The target was a bacterial DUF190 domain-containing protein.

Its sequence: MKSIDVVMVRVYITEASHLLDKVVNYLTKEVKIRGFSVFRAISGAGDSGKHSSFLLDLSLDLPLTIEFFDSKEKVEMALDYLSTIIKHEHIVFWDAKAND

The starting nanobody, numbered sequentially along the chain: QVQLQESGGGLVQAGGSLRLSCAASGHTSSIIAMGWFRQAPGKEREFVGAITRFLMITSYADSVKDRFTISRDNAKNTVYLEMNNLKPEDTAVYYCAAARRGQGGILRESGVKYWGQGTQVTVSS

Every structure and outcome here was a computer prediction of binding, not a measurement.

## Positions 57 and 100

The first candidate had glutamate in place of the binder's Ile57, which lay against the target's Lys72 and Glu76, and leucine in place of Arg100, which had no stable contact. Predicted affinity fell. The model could not place this binder reliably. A new negative charge near Glu76 may have hurt, but the two mutations could not be separated.

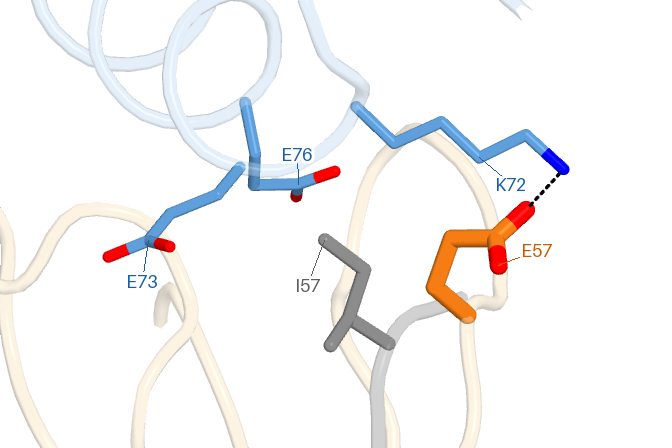
Glutamate in place of Ile57 near the target's Lys72, Glu73 and Glu76, with the old side chain gray, the new one orange and target residues blue. These views use one predicted model apiece and draw its polar contacts as dashes; the text counts only contacts that most of the models share.

## Positions 54 and 55

Next came leucine in place of Phe54 and isoleucine in place of Leu55, both in CDR2. Phe54 packed against the target's Glu76, Leu79, Ser83 and Phe93, and Leu55 against Val7, Lys72, Val75, Glu76, Leu79 and Phe93. Both backbones hydrogen-bonded to Glu76. Predicted binding was weaker, and the pose uncertain. Both replacements were hydrophobic, so shape probably mattered too.

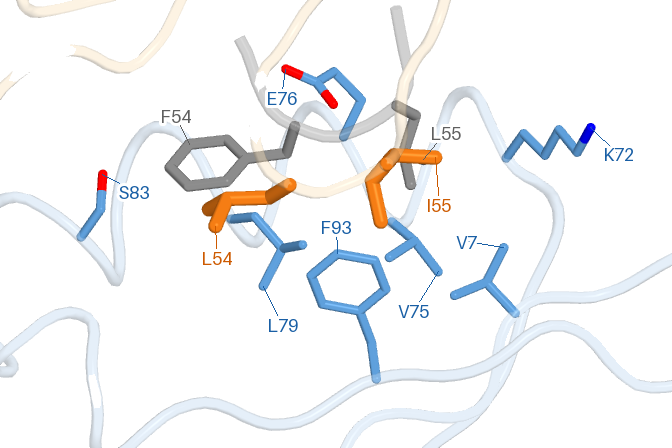
Leucine at 54 and isoleucine at 55, with target residues including Val7, Glu76, Leu79 and Phe93.

## Position 53

This candidate carried phenylalanine in place of Arg53, which hydrogen-bonded to the target's His88 and, through its backbone, to Glu76. The prediction was essentially unchanged, and the starting nanobody remained the working design. Phe53 only grazed Glu76, while the binder's Gln103 gained a backbone hydrogen bond to the target's Asp80, perhaps offsetting the lost bonds.

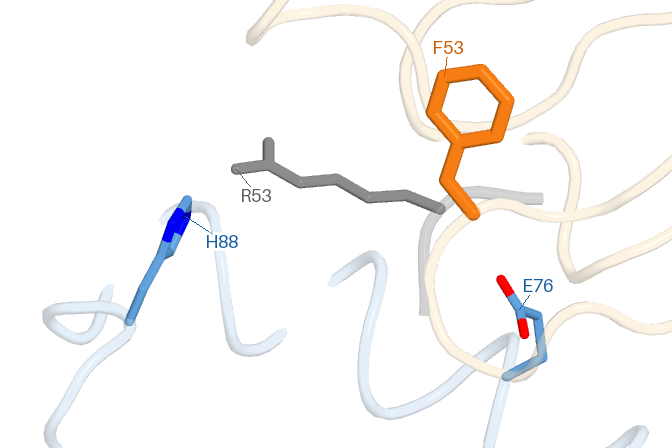
Phenylalanine in place of Arg53, beside the target's Glu76 and His88.

## Position 32

In CDR1, arginine went in place of Ile32, which rested on the target's Asp80. The result was a large predicted gain, and this became the working design. Arg32 kept that packing, formed a salt bridge with Asp80, and hydrogen-bonded to Asp80's backbone and to Ser83. A long, positive side chain apparently suited this acidic, polar spot, even though the binder's Phe54 lost contact with the target's Phe93.

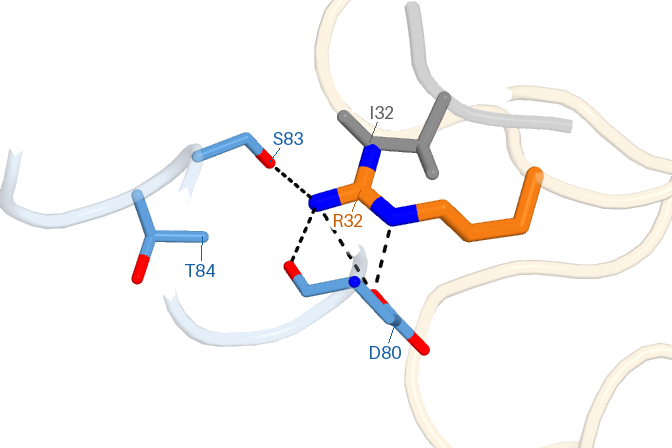
Arginine in place of Ile32, with the target's Asp80, Ser83 and Thr84.

## Position 102

In CDR3, serine was tried in place of Gly102, whose backbone hydrogen-bonded to the target's Asp80. The candidate came out behind in the prediction. Ser102 kept the bond, but the binder lost Arg32's bond to the Asp80 backbone and Arg53's to Glu76. Even a small side chain may have shifted how the loops sat.

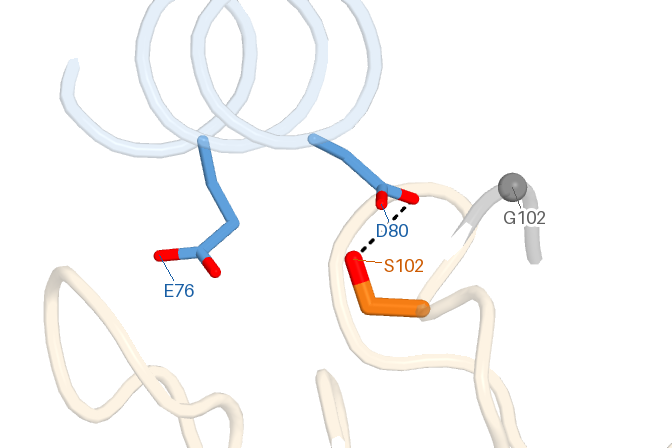
Serine in place of Gly102 near the target's Glu76 and Asp80, with the old binder overlaid on the new pose.

## Positions 102 and 113

Here arginine in place of Gly102, with its bond to the target's Asp80, was paired with aspartate in place of Lys113, which had no lasting contact. This was inferior by the score. Neither new residue engaged the target, and the binder's Arg32 lost its bond to the target's Ser83. Losing glycine's backbone bond plausibly contributed, though either mutation could have been responsible.

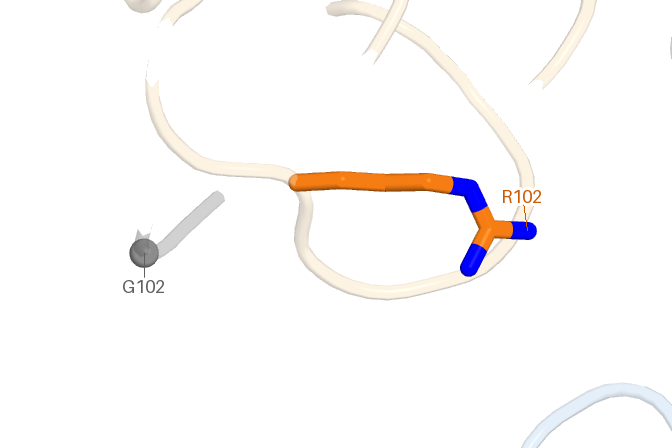
Arginine in place of Gly102, with the old binder overlaid on the new pose and no target residue near enough to show.

## Positions 33 and 56

The next candidate had isoleucine in place of Ala33, which made no consistent contact, and serine in place of Met56, which brushed the target's Glu76. Predicted affinity fell. The new residues touched the target no more than the old. The binder's Ile57 picked up the target's Glu73, but Gly102 lost its bond to Asp80, suggesting an indirect effect on the loops.

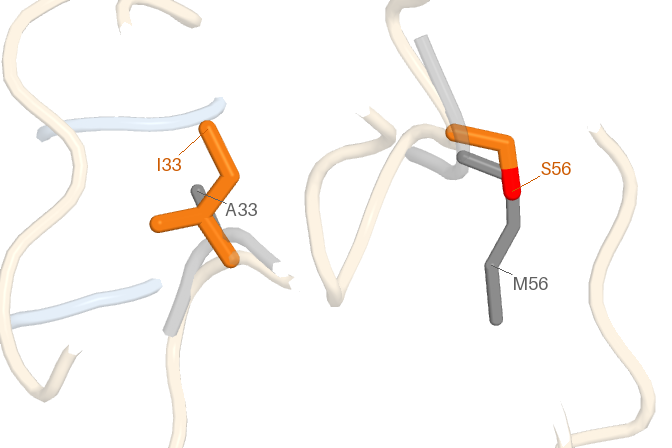
Isoleucine at 33 and serine at 56, with no target residue near enough to show.

## Position 54

Leucine in place of Phe54 was now tested alone. In the working design, Phe54 lay against the target's Glu76, Leu79, Asp80 and Ser83, with a backbone bond to Glu76. Predicted binding was far weaker. No dependable pose emerged, and I would infer that leucine could not cover the helix surface as the broad aromatic ring did.

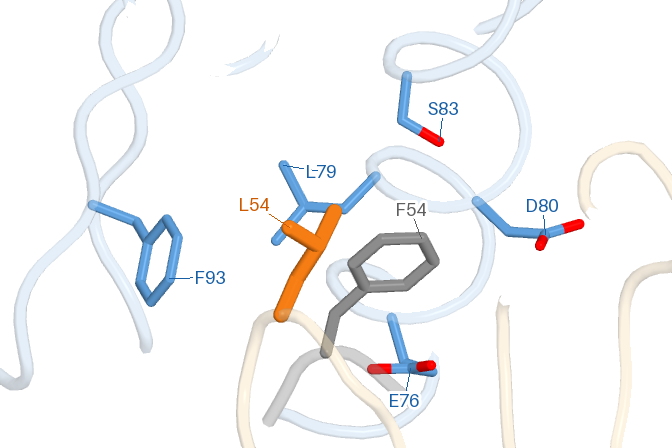
Leucine in place of Phe54, with the target's Glu76, Leu79, Asp80, Ser83 and Phe93.

## Position 101

Then came lysine in place of Arg101, which lightly touched the target's Asp80 and Thr84. This candidate came out ahead in the prediction and became the working design. Lys101 packed against Thr84, although the binder's Arg32 lost its bond to the Asp80 backbone. The charge was unchanged, so shedding arginine's bulky tip may have eased the fit.

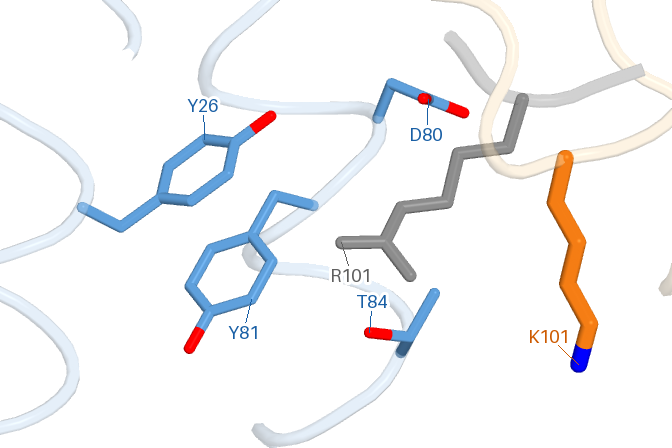
Lysine in place of Arg101, with the target's Tyr26, Asp80, Tyr81 and Thr84.

## Arginine at 102

Arginine in place of Gly102 returned as a single mutation, with glycine's backbone still bonded to the target's Asp80. It brought a large predicted loss. Arg102 packed on the target's Glu76 and formed a salt bridge with Asp80, and the binder's Ile57 reached Glu73. But the backbone bonds from binder positions 102 and 104 to Asp80 disappeared, as did Arg32's bond to Ser83. The salt bridge seemingly could not make up for them.

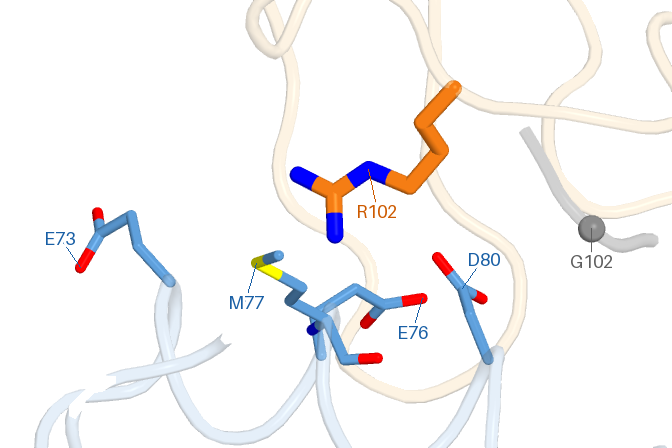
Arginine in place of Gly102 by the target's Glu73, Glu76, Met77 and Asp80, with the old binder overlaid on the new pose.

## Aspartate at 102

The opposite charge followed, aspartate in place of Gly102, at the same contact with the target's Asp80. Predicted affinity fell sharply. Asp102 pressed against the target's Glu76, bringing like charges together, and neither it nor the binder's Gly104 bonded to Asp80. Repulsion may have contributed, but since arginine also lost, charge was unlikely to be the whole explanation.

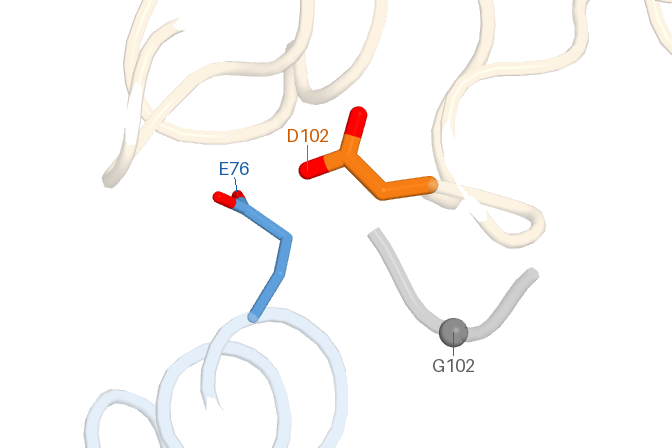
Aspartate in place of Gly102 beside the target's Glu76, with the old binder overlaid on the new pose.

## Positions 102 and 105

Aspartate in place of Gly102, the Asp80 partner, was then combined with asparagine in place of Gly105, which skimmed the target's Glu76 and Asp80. The pair was far inferior by the score. Asp102 again crowded Glu76, the same backbone bonds vanished, and Asn105 found no steady partner. Aspartate alone had already cost heavily, so asparagine's own effect stayed unclear.

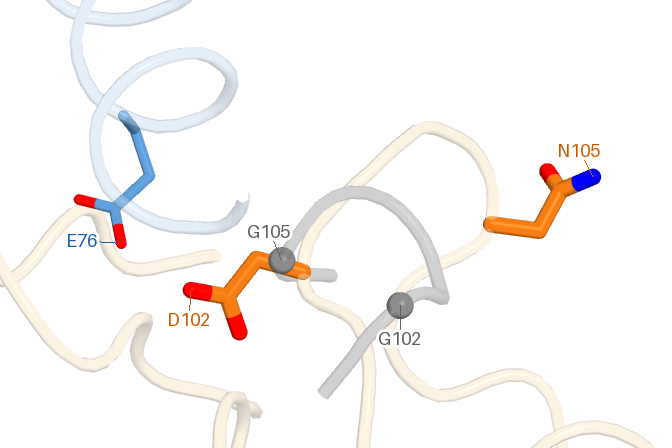
Aspartate at 102 and asparagine at 105, with the target's Glu76 and the old binder overlaid on the new pose.

## Lysine at 102

Another candidate put lysine in place of Gly102 and its backbone link to the target's Asp80. Predicted binding was much weaker. Lys102 leaned on the target's Met77, and binder positions 102 and 104 both let go of Asp80. Small, acidic and basic replacements had now all lost, suggesting that the loop needed glycine's compactness or backbone freedom.

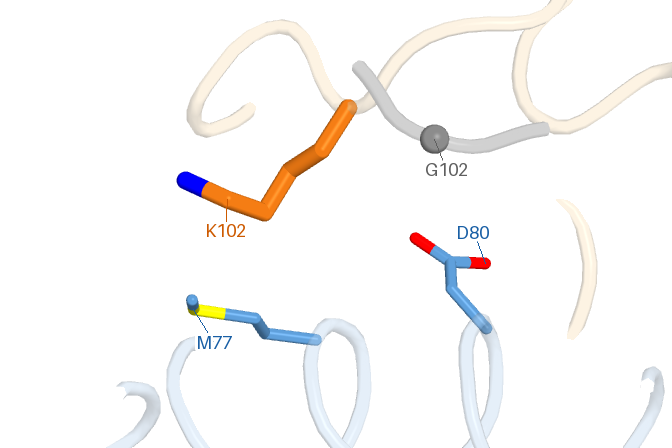
Lysine in place of Gly102 near the target's Met77 and Asp80, with the old binder overlaid on the new pose.

## Position 113

Farther along CDR3, asparagine went in place of Lys113, which had no persistent target contact. The candidate finished far behind in the prediction. Asn113 made no steady contact either, yet the binder's Gly104 lost its bond to the target's Asp80. Direct contacts did not explain this; Lys113 may have supported the loop's shape or supplied useful positive charge.

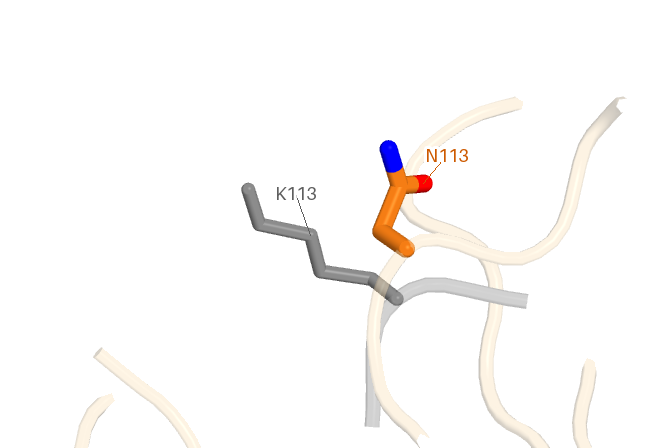
Asparagine in place of Lys113, with no target residue near enough to show.

## Leucine at 54

Leucine in place of Phe54 was tried again, now alongside Lys101. The ring lay on the target's Glu76, Leu79 and Ser83, and the backbone bonded to Glu76. A large predicted loss followed. The binder's placement was again unresolved, reinforcing the inference that a smaller hydrophobic residue could not substitute for the ring.

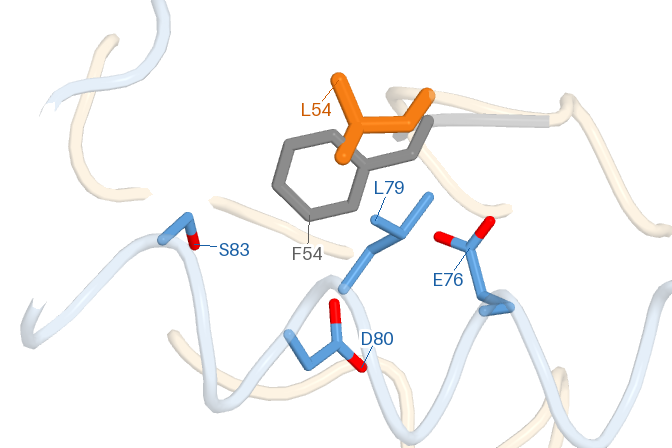
Leucine in place of Phe54, with the target's Glu76, Leu79, Asp80 and Ser83.

## Tyrosine at 54

Tyrosine in place of Phe54 added a hydroxyl to the ring that touched the target's Glu76, Leu79 and Ser83. Predicted affinity fell, though less than with leucine. Tyr54 retained the backbone bond and the packing on Glu76 and Leu79, but hydrogen-bonded to Ser83 instead of packing against it. The ring probably preserved the pose, while the hydroxyl may have been awkward to bury.

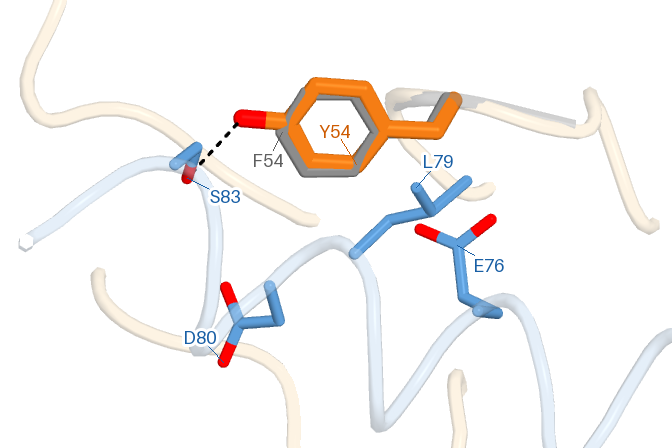
Tyrosine in place of Phe54, with the target's Glu76, Leu79, Asp80 and Ser83.

## Positions 29 and 101

This candidate had aspartate in place of Ser29, which lacked a stable contact, and glycine in place of Lys101, which packed on the target's Thr84. Predicted binding was stronger, and both mutations entered the working design. Asp29 just reached the target's His88, while Gly101 grazed Asp80 and Thr84. The binder's Ile57 gained packing on Glu76, and Leu55 lost it on Leu79. Less bulk at 101 may again have helped, but neither mutation could be credited alone.

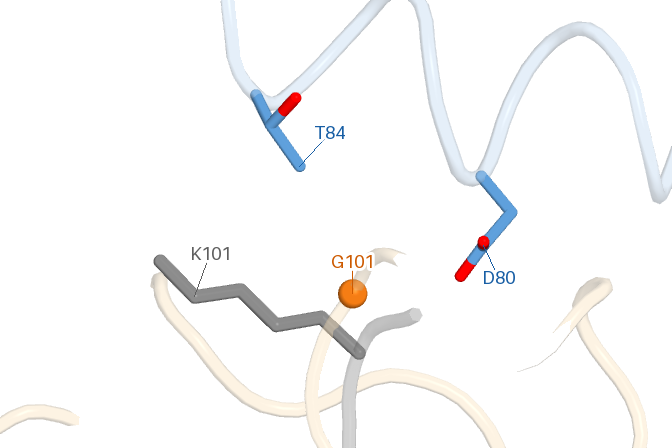
Glycine in place of Lys101, with the target's Asp80 and Thr84.

## What the target favored

The best design overall carried Asp29, Arg32 and Gly101. It had a confidently modelled interface and came out far ahead of the start in the prediction.

Its sequence: QVQLQESGGGLVQAGGSLRLSCAASGHTDSIRAMGWFRQAPGKEREFVGAITRFLMITSYADSVKDRFTISRDNAKNTVYLEMNNLKPEDTAVYYCAAARGGQGGILRESGVKYWGQGTQVTVSS

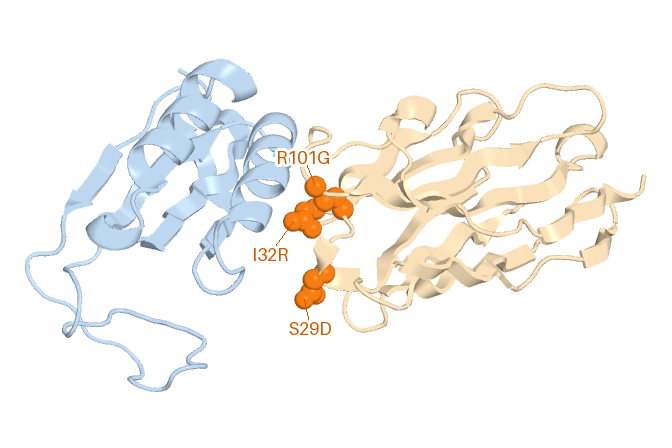
The final complex, with the target pale blue, the binder pale orange and side chains that differ from the start as orange spheres.

The predictions favored a binder gripping the target's helix at Glu76 and Asp80. Glu76 took hydrogen bonds from the binder's Thr52 and the backbones of residues 53 to 55. Phenylalanine was preferred at 54, over the target's Leu79 and Ser83. The binder's Leu55 covered Val7, Val75 and Phe93, and Ile57 lay along Lys72, Glu73 and Glu76, though neither was mutated alone.

At the target's Asp80, the predictions favored arginine at binder position 32, also reaching Ser83, and backbone hydrogen bonds from Gly102, Gln103 and Gly104. Position 101 did well with less bulk than arginine, and 53 tolerated phenylalanine. The predictions argued against leucine or tyrosine at 54, every side chain tried at 102, and the loss of Lys113, even though it lay outside the contact surface.